The surface that the binder covered on DOPA-dioxygenase from Mucoromycotina ran from a set of strands rich in charged and aromatic side chains, across a proline-containing loop, to a hydrophobic patch near the C-terminus. The binder was a 77-residue minibinder with two helices joined by a long loop. All structures and binding outcomes described here were computed, and none was measured.

Target sequence: MAKLADTPFPTSFPEPTFSYDVHIYFNEKDEKDVQSASELREEIIQKFGHLEDLRVYKLHTKPIGPHPTGMFECDLRQPATFATIVPWIQLYRRGHSVLVHPRHNDALKEHTTDAIWIGEKQPLLLDILKSV

Starting binder sequence: GSSYSSEEIEEYIKAWIEHVREKIREIENGEYIYGGEDKKRRKGPDSPRDIYSLKYYKRKKKKLIKLYNKYQRKKAQ

A model of the two together, with the target as the first chain:
Amino acid sequence: MAKLADTPFPTSFPEPTFSYDVHIYFNEKDEKDVQSASELREEIIQKFGHLEDLRVYKLHTKPIGPHPTGMFECDLRQPATFATIVPWIQLYRRGHSVLVHPRHNDALKEHTTDAIWIGEKQPLLLDILKSV
Amino acid sequence: GSSYSSEEIEEYIKAWIEHVREKIREIENGEYIYGGEDKKRRKGPDSPRDIYSLKYYKRKKKKLIKLYNKYQRKKAQ
């Protein structure tokens, strides 16, 4: 049985997954919650922004796509990025609900059976995911 | 969950299309502004992962535009 030190750390996700998407939700109608999410987003950028395989997108203060509230998105483009950031988010997300899901080719499966929720699960608009 | 009006769903889809366009632009132009200090990236996709991502988002954009048009037809009656 091989020890972990004898096995190279993966440089890619299992096919067909090419990245993981992280959505951090906030109540866009509550200025304090918007501020909290904004500060969390800046903290992620300050702490992890040097990582080539991290992308942090703008704060969405209106719902987009299947996301029922405000949110911002992080794209985790390799396994080491995932392994670094997801445990940190679990501890320091300031109570915001978080969806972590793979990107492959089945949007509904990505957001349902393949999803990881940290904190309270949010009511995604699943019907639009069935068509994309 | 709450119910959503057709107008709200249209706006959410439209905003999603714009978000996907942003991602396509970032990949094609190498313009990653947040989450990385990679302002030196070359134009266009550089890796199999970038090539696959671009294909994925272009396909998603087409599907989202079809869905948006479907909602537009319902509104027009």

Each trial added mutations to the template, the best design up to that point, beginning with this starting binder.

In the first trial, Lys23 to Asn and Asp38 to Ser were predicted to diminish binding. Lys23, in helix 1, had lain against target Tyr57 and formed a salt bridge with target Glu73. Asn23 hydrogen-bonded to that tyrosine but could not replace the charge pair. Position 38, in the connecting loop, had no stable contact in either form, so the lost salt bridge seemed the likelier cause.

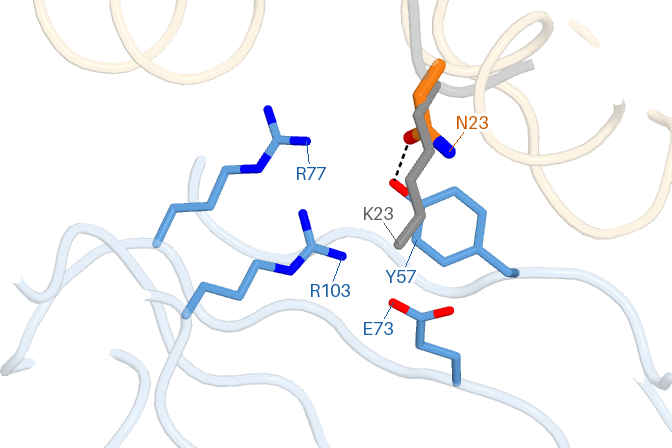
Lys23 to Asn, with the old side chain in gray, the new one in orange, and target Tyr57, Glu73, Arg77 and Arg103 in blue. Dashes in these pictures mark polar contacts in a single prediction; the text goes by what most predictions agree on, which may be fewer bonds.

Arg41 to Lys, Tyr57 to Trp and Lys63 to Tyr together made a far poorer predicted binder. In the template, binder Arg41 sat near the like charge of target Arg55, while in helix 2 Tyr57 hydrogen-bonded to target Arg103 and Lys63 rested on target Val132. The variant could not be placed reliably on the target, leaving the cause unresolved.

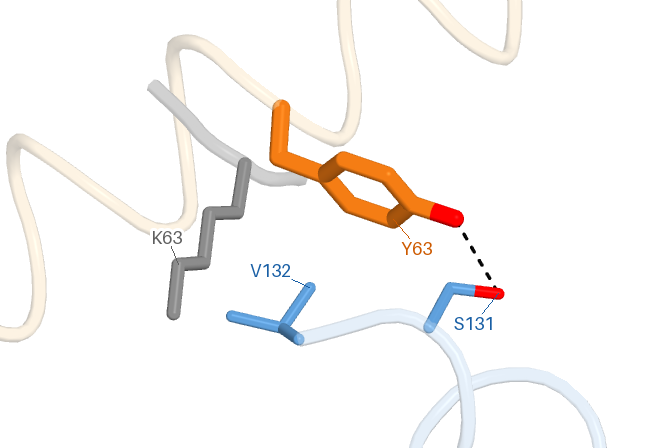
Lys63 to Tyr, with target Ser131 and Val132.

With Lys23 to Glu and Leu67 to Phe, the design was predicted to bind worse. Reversing the charge at position 23 exchanged the salt bridge to target Glu73 for one to target Arg55, and binder His19 also lost its hydrogen bond to Glu73. Phe67 touched target Ser131 as the leucine had. This again suggested that Glu73 was best met by a positive side chain.

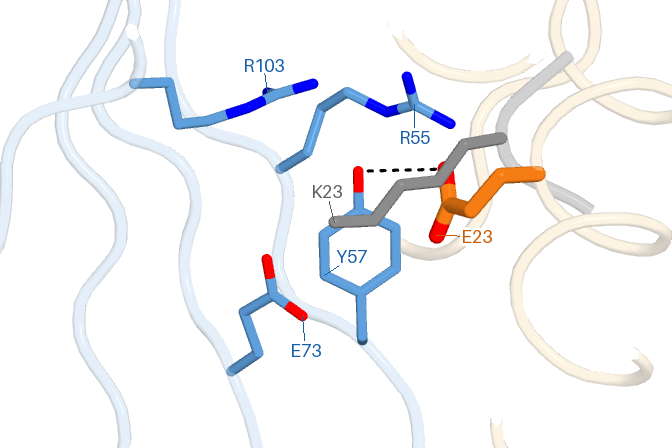
Lys23 to Glu, with target Arg55, Tyr57, Glu73 and Arg103.

Ala15 to Trp with Arg41 to Gln was computed to be highly unfavorable. Ala15, in helix 1, had fitted against target Ile64, where an indole ring may have had too little room. No dependable model of the complex emerged to test that idea or to separate it from the loop mutation.

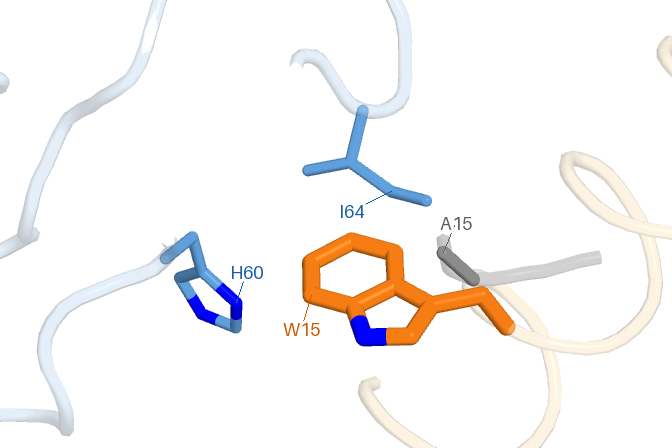
Ala15 to Trp, with target His60 and Ile64.

Gly36 to Met and Glu37 to Lys left predicted binding about the same. Met36 only grazed target Gly49, and position 37 lost its backbone hydrogen bond to that glycine, while binder Arg59 gained one to target Asn105. This stretch of the connecting loop appeared to contribute little.

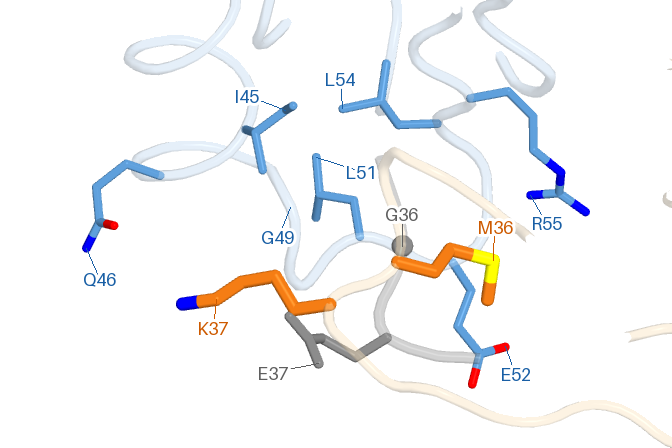
Gly36 to Met and Glu37 to Lys, with target residues including Gly49, Leu51 and Leu54.

The pairing of Glu26 to Lys with Arg41 to Glu made no appreciable difference to predicted binding. Position 26, in helix 1, gave up a hydrogen bond to target Tyr57. Glu41 removed a positive charge from beside target Arg55 but found no lasting partner. The effects may have cancelled, or both may have been small.

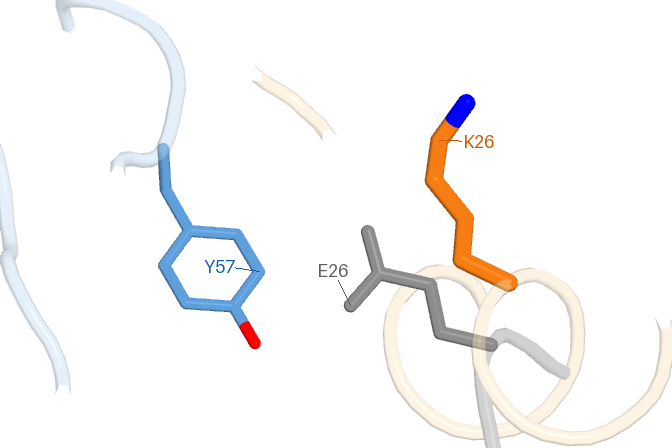
Glu26 to Lys, with target Tyr57.

Tyr12 to Glu and Asp38 to Ser gave a poorer predicted binder. Tyr12, in helix 1, had nestled among target Pro63, Ile64, Gly65 and Leu125, with a backbone hydrogen bond to Gly65. Glu12 only skimmed this surface, and position 38 remained without a stable contact. A carboxylate is costly to remove from water and probably suited this largely nonpolar site poorly.

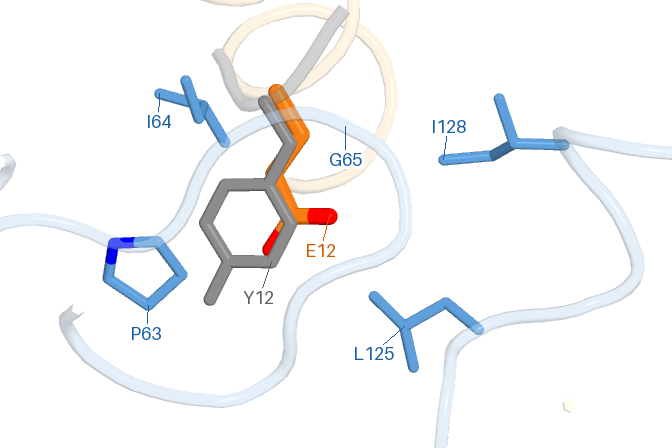
Tyr12 to Glu, with target Pro63, Ile64, Gly65, Leu125 and Ile128.

Gly36 to Asp and Ser53 to Asp were predicted to boost binding. Ser53, in helix 2, had rested on target Phe18, whereas the new aspartate formed salt bridges with target Arg77 and Arg103. These plausibly outweighed its closeness to the like charge of target Asp75. Binder Arg49 also gained contacts with target Phe18 and the backbone of Thr11. Asp36 had no persistent partner, making position 53 the likelier source of the gain, although it was not tested alone. Both mutations entered the template.

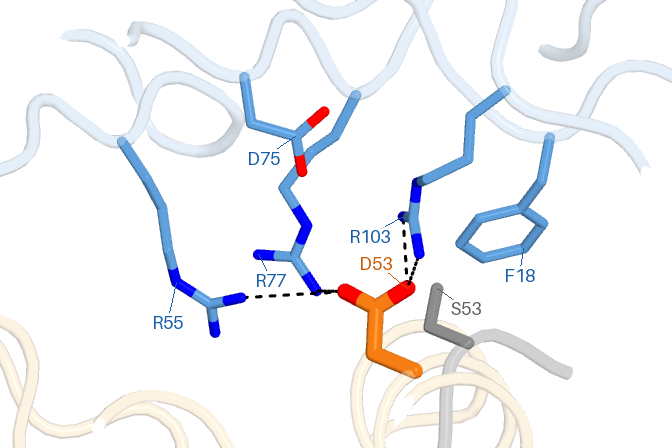
Ser53 to Asp, with target Phe18, Arg55, Asp75, Arg77 and Arg103.

On this template, Tyr4 to Trp, Asp50 to Glu and Leu67 to Ala were predicted to diminish binding greatly. Tyr4, in the N-terminal loop, had touched target Leu125. In helix 2, Asp50 had bridged target Arg55 and Arg77, and Leu67 had met target Ile128. Added bulk, a longer acid or lost hydrophobic contact could each have mattered, but the variant's placement was too uncertain to tell.

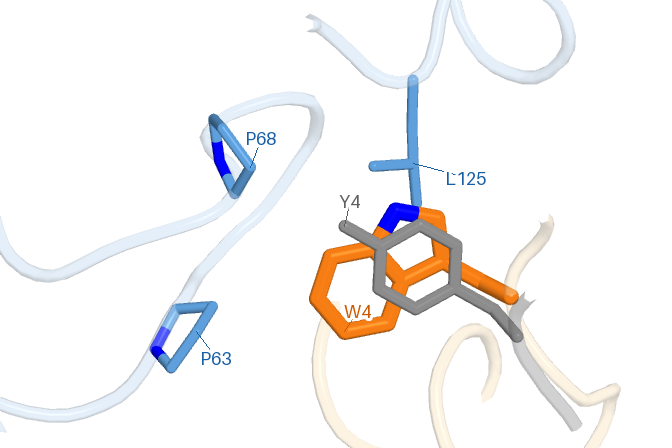
Tyr4 to Trp, with the variant laid onto the earlier design's pose beside target Pro63, Pro68 and Leu125.

A variant carrying Tyr12 to Phe and Tyr34 to Arg was predicted to bind about as well as the template. Phe12 kept the backbone hydrogen bond to target Gly65 and the contacts with target Pro63 and Leu125, suggesting that the hydroxyl was dispensable. In the connecting loop, Arg34 lost the tyrosine's contact with target Arg55 and its hydrogen bond to the backbone of Leu54, at no evident net cost.

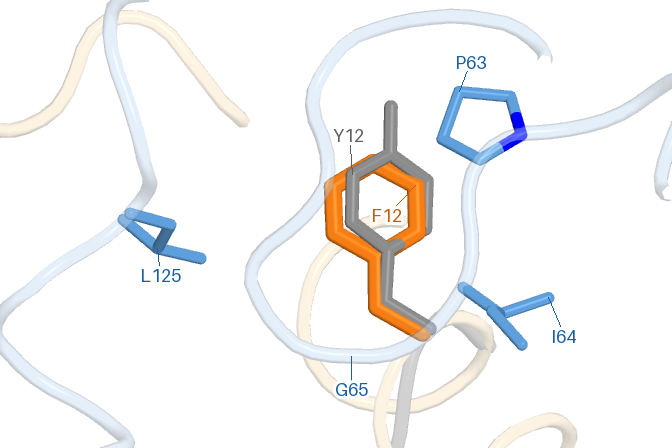
Tyr12 to Phe, with target Pro63, Ile64, Gly65 and Leu125.

Ile9 to Trp with Tyr56 to Arg was computed to be strongly unfavorable. Trp9, in helix 1, pressed on target Asp127 and Ile128, where the isoleucine had made only glancing contact. Arg56, in helix 2, hydrogen-bonded to target Asn105 and the backbone of His104, but brought a positive charge close to target Arg103, against which the tyrosine had lain. The binder shifted, and its Tyr12 lost target Pro63, Ile64 and the hydrogen bond to Gly65. Bulk, repulsion or both may have driven the displacement.

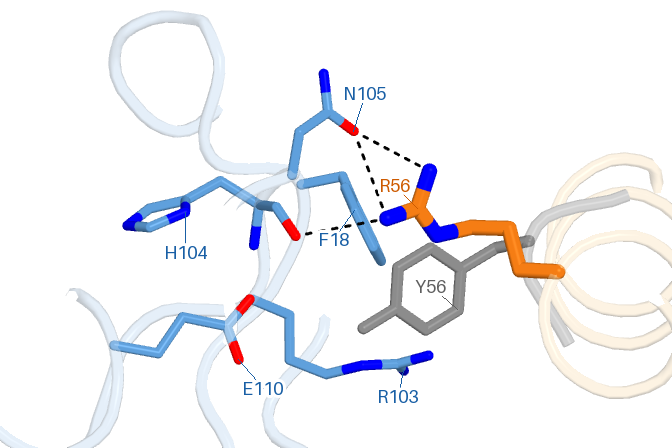
Tyr56 to Arg, with target Phe18, Arg103, His104, Asn105 and Glu110.

Combining Tyr12 to Glu with Tyr34 to Phe produced a design predicted to bind worse. This time Glu12 held on to target Pro63 and the backbone hydrogen bond to Gly65, but lost target Ile64 and Leu125. Phe34, lacking the hydroxyl, no longer bonded to target Leu54 and lay against target Ile45 and Val56. Both trials with Glu12 thus pointed to a need for nonpolar surface at that position.

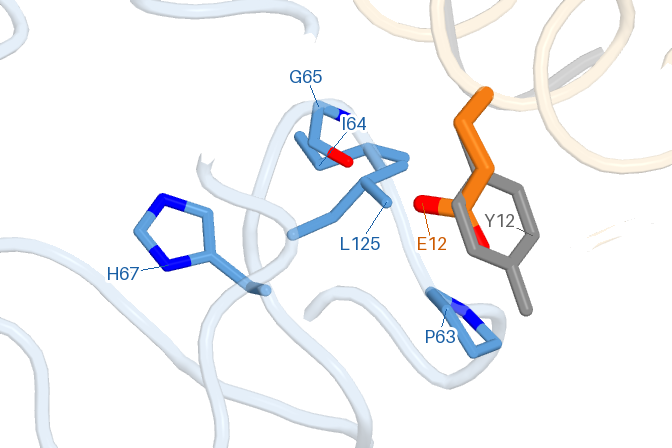
Tyr12 to Glu, with target Pro63, Ile64, Gly65, His67 and Leu125.

Tyr56 to Trp and Leu64 to Val were computed to be roughly neutral. Trp56 stayed against target Arg103 and added a hydrogen bond to the backbone of target His104, while the shorter Val64, further along helix 2, scarcely reached target Val132. Aromatic rings pair well with arginine, which may explain why the larger ring was tolerated.

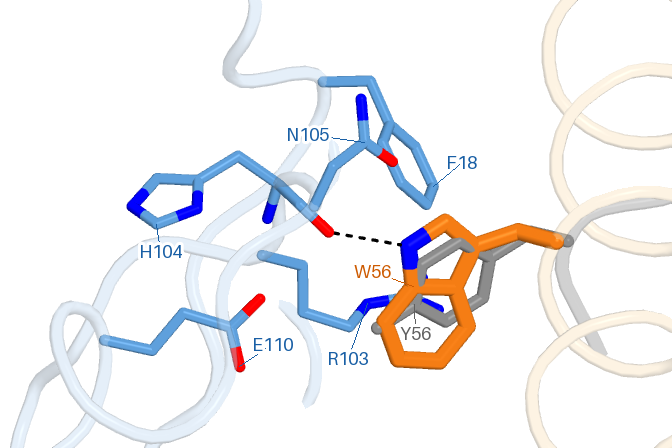
Tyr56 to Trp, with target Phe18, Arg103, His104, Asn105 and Glu110.

Tyr34 to Ser and Lys40 to Val yielded a better predicted binder. In place of the tyrosine's contacts with target Leu54 and Arg55, Ser34 lay against target Tyr57 and Lys58, and its backbone hydrogen-bonded to target Arg41 and to the backbone of target Val56. Its neighbors engaged as well: the backbones of binder Glu31 and Tyr32 bonded to target Arg55 and Val56, respectively, and binder Ile33 met target Ile45. A small side chain may have let the loop settle along the target strand as Tyr, Arg and Phe had not. Position 40 had no stable contact before or after, though an indirect effect remained possible. Both mutations were carried forward.

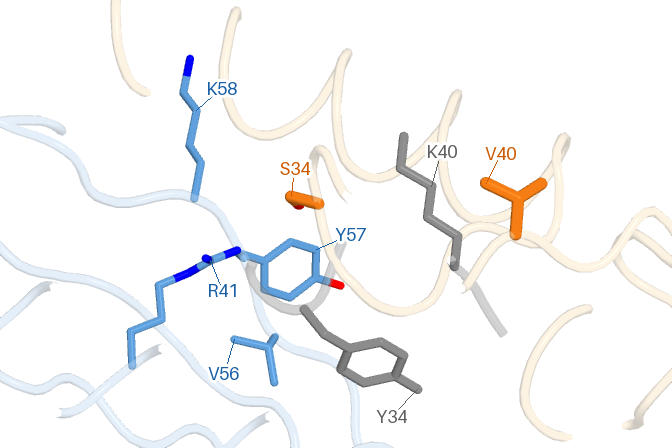
Tyr34 to Ser and Lys40 to Val, with the old binder laid onto the new pose beside target Arg41, Val56, Tyr57 and Lys58.

Together, Tyr4 to Phe, Tyr12 to Met and Tyr56 to Phe were computed to be favorable. Phe4 kept target Leu125 and added target Pro63 and Pro68. Met12 preserved the backbone hydrogen bond to target Gly65 and reached target Ile64 and Leu125, which Tyr12 no longer contacted in this template. Phe56 lay against target Arg103 and Asn105 as before. Closer nonpolar packing around the target's proline-containing loop was a plausible explanation, though no single mutation could be credited. All three joined the template.

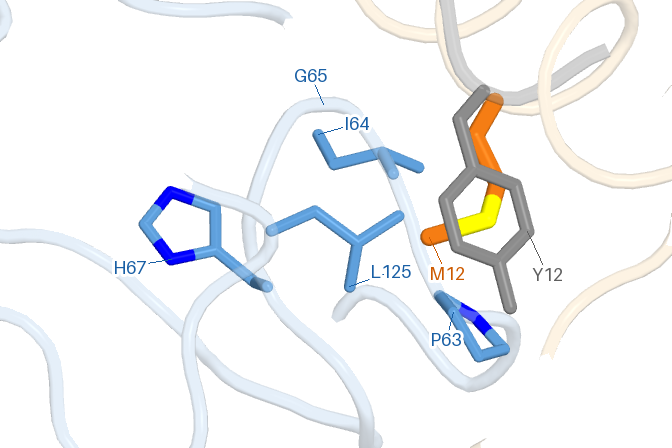
Tyr12 to Met, with target Pro63, Ile64, Gly65, His67 and Leu125.

With Tyr32 to Trp, Lys39 to Glu and Tyr57 to Ser, the design was predicted to bind far worse. Trp32 still touched target Arg55 but lost target Glu52 and the backbone hydrogen bond to Val56, and binder Glu31 lost its bond to Arg55. Ser57 gave up the tyrosine's contact with target Arg103, while position 39 had no lasting partner in either form. Loosening of the loop and lost packing on helix 2 may both have contributed.

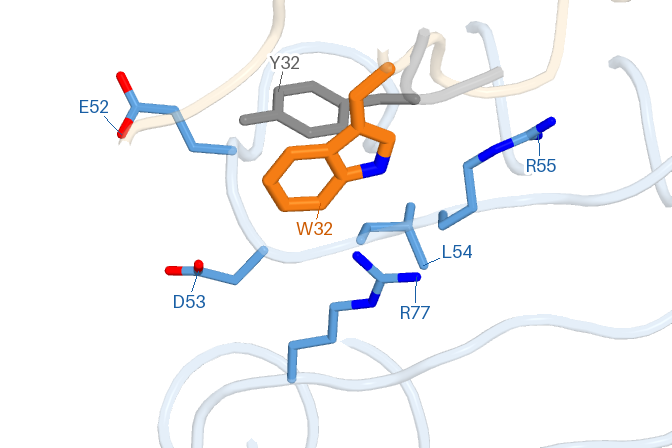
Tyr32 to Trp, with target Glu52, Asp53, Leu54, Arg55 and Arg77.

The best design overall therefore came from the fifteenth trial and carried Tyr4 to Phe, Tyr12 to Met, Tyr34 to Ser, Gly36 to Asp, Lys40 to Val, Ser53 to Asp and Tyr56 to Phe. It was predicted to bind far better than the starting binder, and its interface was modelled with confidence.

Final binder sequence: GSSFSSEEIEEMIKAWIEHVREKIREIENGEYISGDEDKVRRKGPDSPRDIYDLKFYKRKKKKLIKLYNKYQRKKAQ

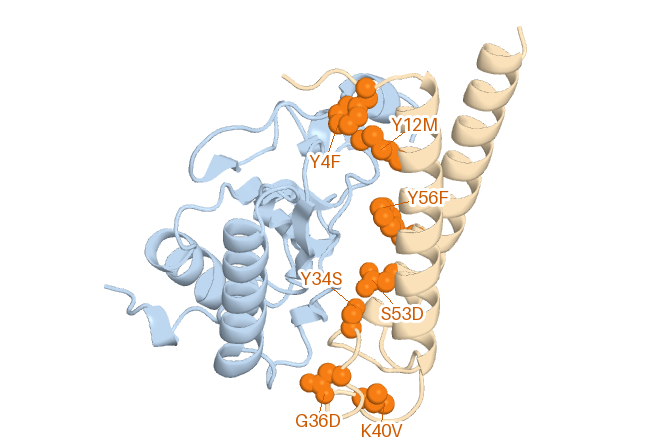
The whole final complex, with the target in pale blue, the binder in pale orange and the side chains that differ from the start as orange spheres.

Taken together, the predictions favored nonpolar side chains against the target's Pro63 to Pro68 loop and C-terminal patch. The binder supplied these through Phe4, Met12, a small Ala15, Leu64 and Leu67, along with Trp16, which was never varied. Over the charged strands they favored complementary charges, with binder Lys23 facing target Glu73 and aspartates at binder positions 50 and 53 facing target Arg55, Arg77 and Arg103. Aromatic rings at binder positions 56 and 57 covered target Arg103. In the connecting loop, they favored Tyr32 and a small residue at position 34, both pairing through the backbone with target Val56.

The predictions disfavored designs with glutamate at binder position 12, without the lysine at 23, with arginine at 56, or without the tyrosine at 57. Tryptophan at 4, 9, 15 or 32 appeared only in far poorer predicted binders, although it was tolerated at 56. Because every trial combined mutations, these preferences remained inferences, best supported at positions 12 and 23, where separate trials and their contacts agreed.